# A minibinder against an SRPBCC family protein from Nibrella

The target is an SRPBCC family protein from Nibrella, and the sequence used here may be a single domain of it.

Target sequence: MTTNLTKSFDVEQPIDLVWATLTDPPQIVDCVPGASLTEQVDADNYKGYVGLKFGPVKAGYDGLVTFVERDAVNKKMALKGMGIDSKGKGNAEMLMNATLTEVNGMTHVEATMDISITGMLAQFGARLINDVSNQVFDQFVNNFKKKLATAGIESGEAPAESTAEESKSGIGGFIKKLF

The site combines a helical stretch of the target, from M120 to Q139, with strand and loop residues from L52 to V57. The binder is a 76-residue miniprotein.

Starting binder: SDEEERLLEEFERLLRNGAPREAIEAARRRVIDRFYFSFRASLGPDGEFRPFSPEQDARLERLFALMELAEKLLNQ

Computed backbone of the complex, before any changes:
């Protein structure tokens, strides 16, 4: 059983920072619900575990994550995930493609995700897998944005200082903290 | 709920009695659809998952056990 997702979002951070963070599994693993890294096998291959509990979906996967492409010049990446159900009763595979572009000092991320599931979870059909995948993706995006906002703040806590420079009501204050 | 329990009991009964493939598959689909309905009904306004009660978790574990049995019986 296979499902496909396409999502896009903007990050108020420079493209090189977003790229460096997105392509570094130790930095992003906390953004993925239920995920942990257990080993870096080599530059492109990481072992981990994902434990999902979304309503009727209870799944644990021992997994391998492989960077299929990391093109820092064109800001394109492809990540393949493969997992075996902890009970050995099915497999999950994921192929994510992402492209970053710079838009008005921000980073635009376009991502597609192809998910293939076998075994008992596949019996629930595409509607459940789509619901769970959308929820996981939305949580990832929210956590990723928060992580990058915190990274911009770690050089100093922002005081409650007023800035009335341009019309961007939250972005202006945040950008000021980066510099 | 009572409906989840009823559908689980029917699915188990058909498996234990060696019902035809079509009957087993239909019962499995009904149980799965009911659990999916319960999942969708349990989401909060923001799409947040609410924790299942221990009773709901037990029913889910029972469902997975019956689905595993059904797969073994149907794929022999």
């Amino acid at each position: 059983m296979t499902t496909n997702l396409t999502k896009s979002f903007d990050v108020e951070q420079p493209i090189d920072l977003v790229w460096a963070t997105l392509t570094d599994p130790p930095q992003i693993v906390d953004c993925v619900p239920g995920a942990s890294l257990t080993e870096q096998v080599d530059a492109d291959n990481y072992k981990g575990y994902v434990g999902l509990k979304f309503g009727p979906v209870k799944a644990g996967y021992d997994g391998l994550v492989t960077f299929v492409e990391r093109d820092a010049v064109n800001k394109k990446m492809a990540l393949k995930g493969m997992g075996i159900d902890s009970k050995g009763k099915g497999n999950a595979e994921m192929l994510m493609n992402a492209t970053l572009t710079e838009v008005n000092g921000m980073t635009h991320v376009e991502a597609t995700m192809d998910i293939s599931i076998t075994g008992m979870l596949a019996q629930f059909g595409a509607r459940l897998i789509n619901d769970v995948s959308n929820q996981v993706f939305d949580q990832f995006v929210n956590n990723f944005k928060k992580k990058l906002a915190t990274a911009g703040i770690e050089s100093g806590e922002a005081p409650a200082e007023s800035t009335a420079e341009e019309s961007k009501s939250g972005i202006g204050g945040f950008i000021k903290k980066l510099f | 709920s009572d409906e989840e329990e009823r559908l689980l009991e029917e699915f188990e009964r058909l498996l234990r009695n060696g019902a035809p493939r079509e009957a087993i598959e239909a019962a499995r689909r009904r149980v799965i659809d009911r659990f999916y309905f319960s999942f969708r009904a349990s989401l909060g306004p923001d799409g947040e998952f609410r924790p299942f009660s221990p009773e709901q978790d037990a029913r889910l574990e029972r469902l997975f056990a019956l689905m595993e049995l059904a797969e073994k019986l149907l794929n022999q």

All structures and effects on binding described here are computed, and none has been tested by experiment. Every mutation is in the binder, and each mutant is compared with the parent, the best design up to that point.

## Helix 2 and the loop beyond it

The first mutant combines R28N in helix 2, F49L in the loop and E61I in helix 3, and computed binding goes down. Neither it nor the starting design has a reliably modelled position on the target, so contacts cannot explain the difference. The starting design remains the parent.

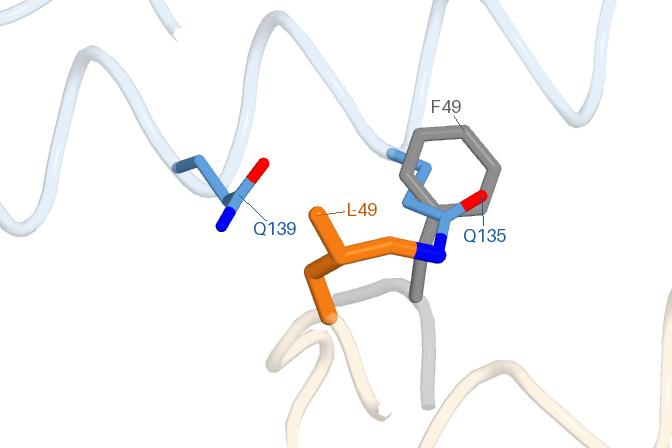
F49L near target Q135 and Q139, with the old binder overlaid on the new pose; in close-ups the old side chain is gray, the new one orange and target residues blue. Dashes in these pictures mark polar contacts in a single prediction; only those that persist from model to model count as bonds in the text.

P45K, in the same loop, is predicted to be deleterious. Replacing proline frees the backbone, but with the docking still uncertain, any effect at the interface is unclear. The mutation is dropped.

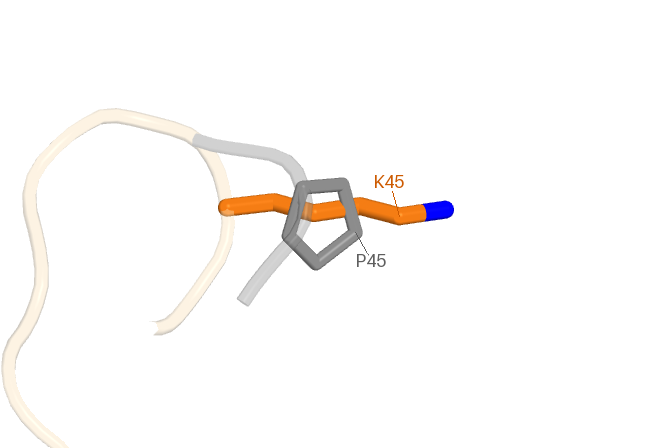
P45K, with the old binder overlaid on the new pose and no target residue close enough to draw.

With R28E and F49Y, the modelled interaction gets weaker. One mutation reverses a charge and the other adds a hydroxyl to an aromatic ring. Again there is no trustworthy pose to interpret, and the parent stays.

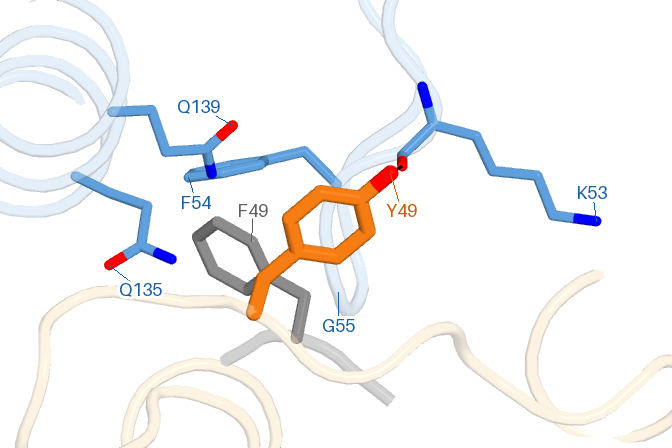
F49Y with target K53, F54, G55, Q135 and Q139.

I32L and F39L, both in helix 2, raise computed binding, and this mutant becomes the parent. The binder now takes a well-defined position, with L32 against target Q123 and F124, and L39 against target F54, F124 and L128. Position 39 thus bridges the target's strand and helix. Leucine favors helices more than β-branched isoleucine does and is smaller than phenylalanine, so either mutation could improve the fit.

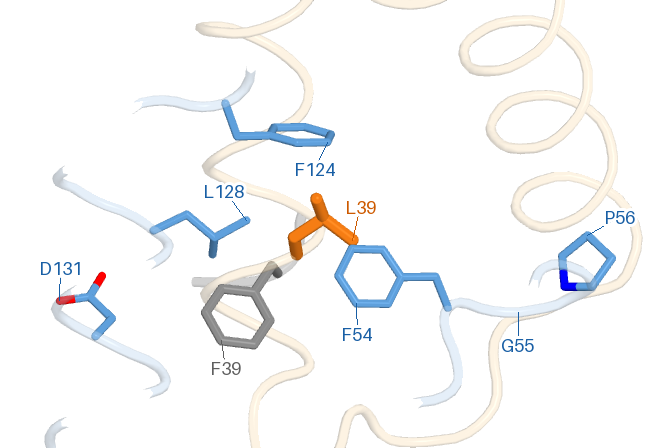
F39L with target F54, G55, P56, F124, L128 and D131.

## Around target M120, F124 and V132

Pairing F35W in helix 2 with M67Q in helix 3 makes the modelled interaction much weaker. In the parent, F35 only grazes target F124, while M67 lies against target M120 and Q123. The mutant no longer docks reliably and is discarded. Tryptophan may be too bulky, or glutamine too polar beside the target's methionine.

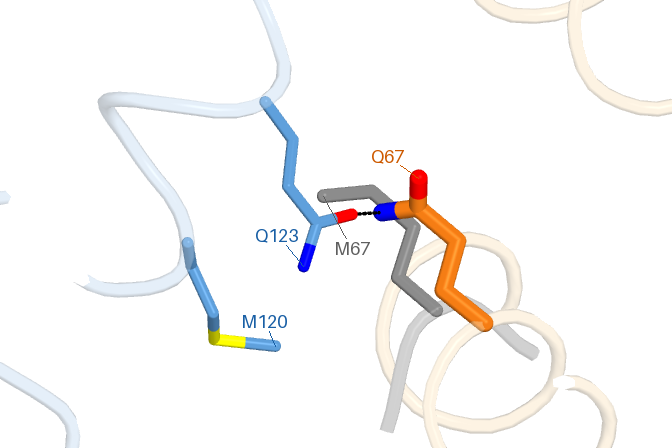
M67Q with target M120 and Q123.

L43T in the loop and F64N in helix 3 are together predicted to be strongly deleterious. The parent's L43 rests on target D131, V132 and Q135, and its F64 covers target F54, V57, M120 and F124. Both become smaller and more polar, and the pose turns uncertain. Lost nonpolar packing is a plausible cause, though it cannot be assigned to either position. Neither mutation is kept.

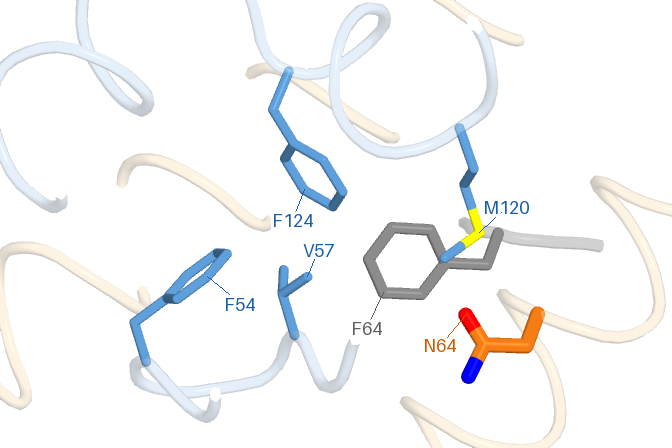
F64N with target F54, V57, M120 and F124.

Computed binding goes up with S42N, at the end of helix 2, and the mutation is carried forward. Neither serine nor asparagine touches the target consistently, but binder L60 gains a contact with target P56. The benefit may be indirect, through a shift in how the binder sits.

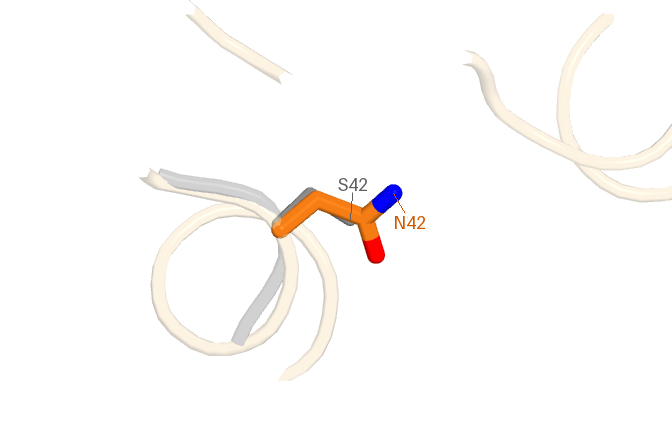
S42N, with no target residue close enough to draw.

## Beside target Q123, P56 and V57

The combination of R28K, P45K and E61L strengthens the modelled interaction and gives a new parent. R28 hydrogen-bonds to target Q123, whereas K28 only brushes it, and binder M67 loses its contact with target M120. Position 45 stays at the fringe of target Q135 and Q139.

L61, like the glutamate before it, lies on target P56. A nonpolar side chain may suit the proline ring better, although no mutant isolates this change and the earlier one containing E61I fared worse. P45K was unfavorable alone in the starting design, so its inclusion here does not show that it helps.

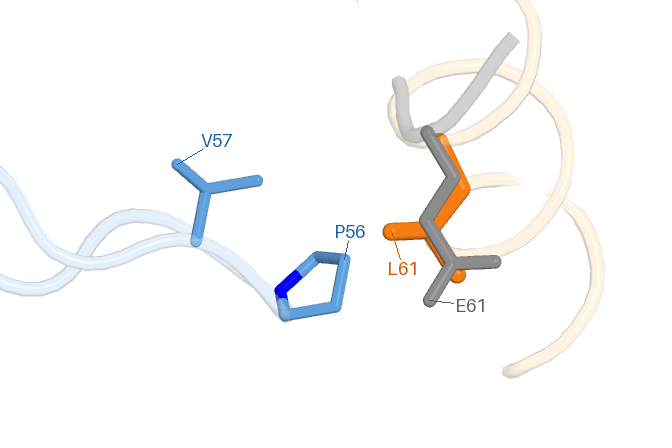
E61L with target P56 and V57.

L32P sends computed binding sharply down and is rejected. Proline still touches target Q123 and F124, and binder D33 even gains a salt bridge to target R127, but binder L63 loses contact with target F124. Proline lacks the backbone NH that a helix uses for hydrogen bonding, so it probably distorts helix 2 and the packing around it.

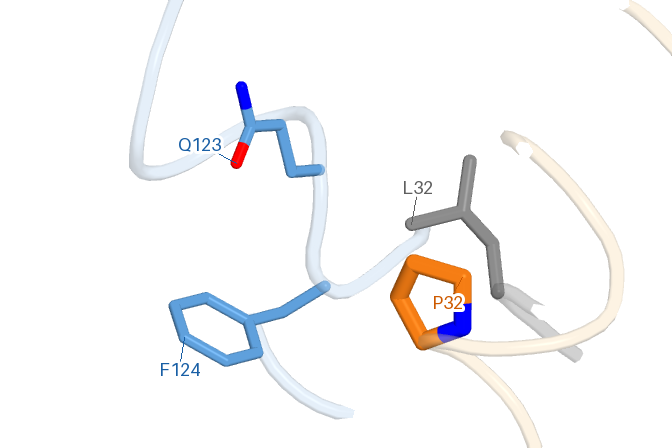
L32P with target Q123 and F124.

F64T is predicted to be beneficial and joins the parent. Threonine keeps the phenylalanine's contacts with target V57 and M120 but gives up target F54 and F124. Meanwhile, binder L60 reaches target F54 and binder K28 hydrogen-bonds to target Q123. Removing the ring may let the helices settle better against the target. Small size alone therefore seems unlikely to explain the earlier result with F64N: asparagine lacks threonine's methyl group, and that mutant also carried L43T.

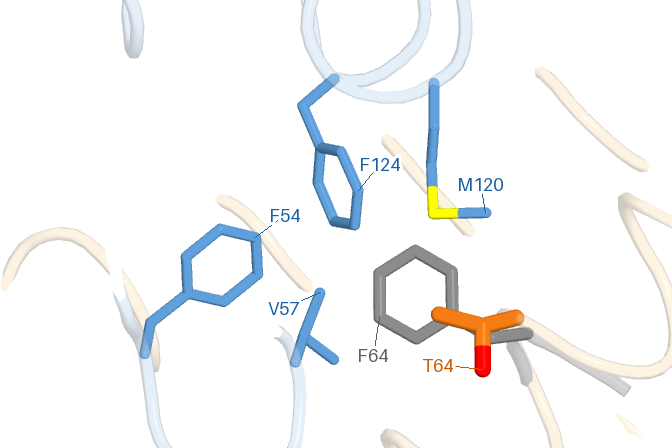
F64T with target F54, V57, M120 and F124.

## Charged residues and the face of helix 3

When R40L in helix 2 is combined with L60Y in helix 3, the modelled interaction gets far weaker. The parent's R40 packs against target D131 and forms a salt bridge with it, while its L60 sits on target F54 and P56. Leucine cannot pair with a carboxylate, and tyrosine may crowd the target's loop. Either could account for the loss of a dependable pose, and the parent is retained.

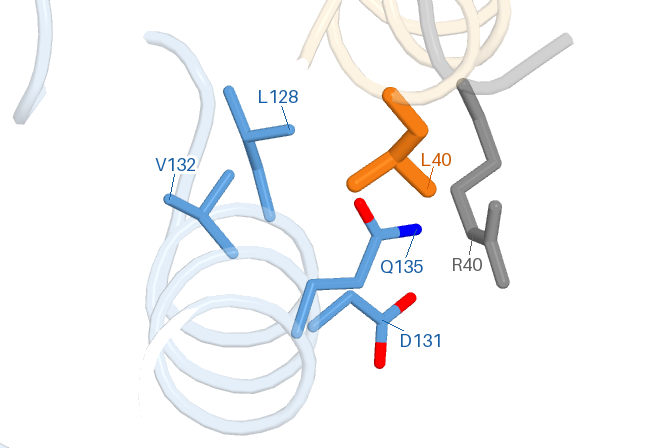
R40L with target L128, D131, V132 and Q135.

D33E, in helix 2, leaves computed binding about the same and is not adopted. The aspartate makes only glancing contact with target R127, and the longer glutamate has no consistent partner. This position seems to contribute little to the interface.

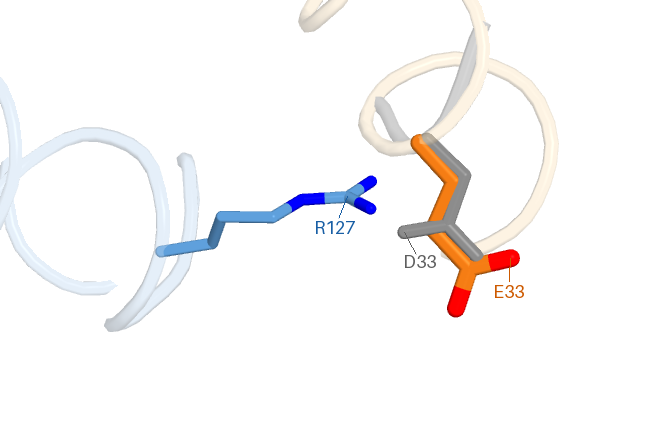
D33E with target R127.

For E68I, in helix 3, the prediction is strongly deleterious, so the parent stands. The glutamate lightly touches target K89 and M120. Isoleucine packs against that methionine, while binder T64 loses contact with target V57. These modest shifts do not explain so large a drop. One possibility is that a negative charge is useful near target K89.

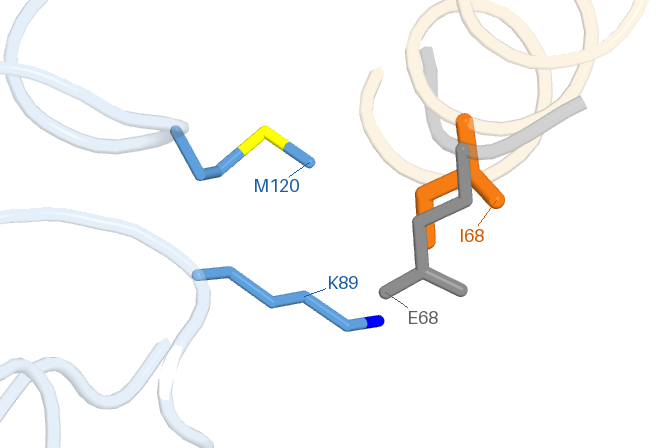
E68I with target K89 and M120.

Y36R in helix 2 with L61F in helix 3 lowers computed binding greatly, and both are discarded. In the parent, Y36 lays its ring against target R127 and L128 and hydrogen-bonds to target D131, while L61 contacts target P56. The mutant has no reliable pose. Arginine could in principle pair with the aspartate, but it removes the ring and brings positive charge near target R127. Phenylalanine at 61 may also be too large.

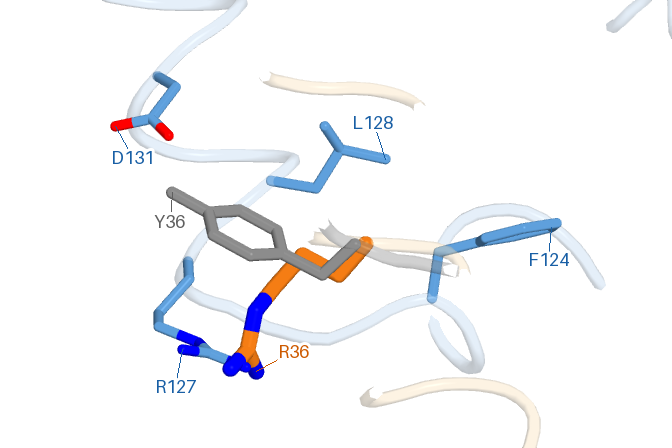
Y36R with target F124, R127, L128 and D131, the mutant overlaid on the parent's pose.

With D57N and M67I, both in helix 3, the modelled interaction gets stronger, and the pair is kept. N57 stays on target P56, now without the aspartate's charge. I67 keeps the methionine's contact with target Q123 and also reaches target M120. Better nonpolar packing or the removal of a charge beside proline could each help. Binder T64 loses target V57 here too, which suggests that this contact is dispensable.

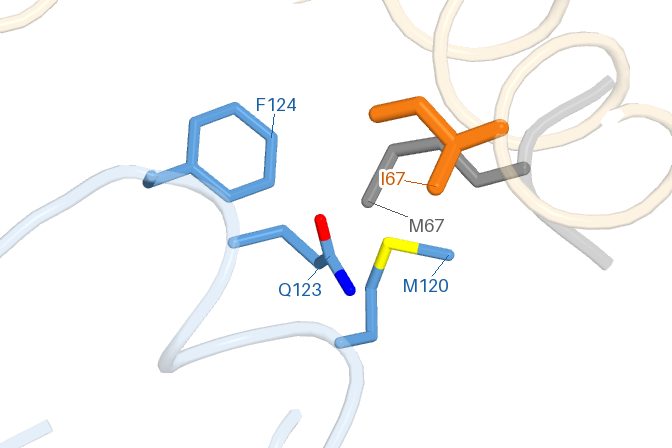
M67I with target M120, Q123 and F124.

## The interface as a whole

This last mutant is the best design overall. It carries R28K, I32L, F39L, S42N, P45K, D57N, E61L, F64T and M67I. Its predicted binding is far stronger than that of the starting design, and its interface is modelled with confidence.

Final binder: SDEEERLLEEFERLLRNGAPREAIEAAKRRVLDRFYFSLRANLGKDGEFRPFSPEQNARLLRLTALIELAEKLLNQ

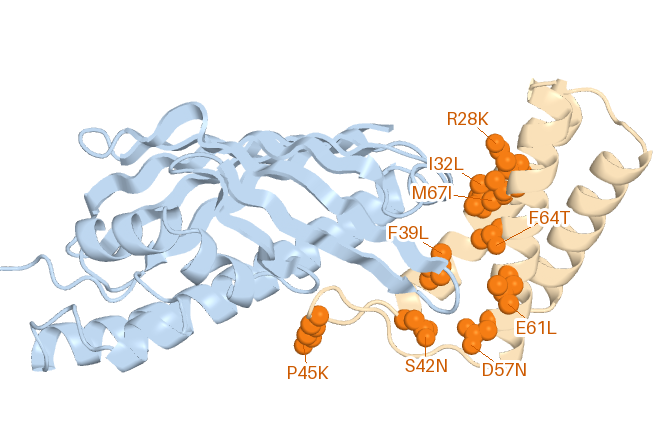
The final complex, with the target pale blue, the binder pale orange and side chains that differ from the start as orange spheres.

The predictions favor a nonpolar center over target F54, F124 and L128, supplied by binder leucines at 32, 39 and 63. In the binder's loop, L43 covers target V132, and F49 and F52 lie along the target's strand around F54. Binder N57, L60 and L61 gather around target P56, while T64 and I67 meet target M120. Threonine is preferred to phenylalanine at 64, so more bulk is not always useful.

At the polar edges, the favored design offers binder Y36 and R40 to target D131, K28 to target Q123, and a glutamate at 68 near target K89. The clearest changes to avoid are proline at 32 and isoleucine at 68. Evidence from paired mutations also argues for caution with larger rings at 35, 60 and 61, polar replacements at 43 and 67, asparagine at 64, and replacing the tyrosine at 36 or the arginine at 40.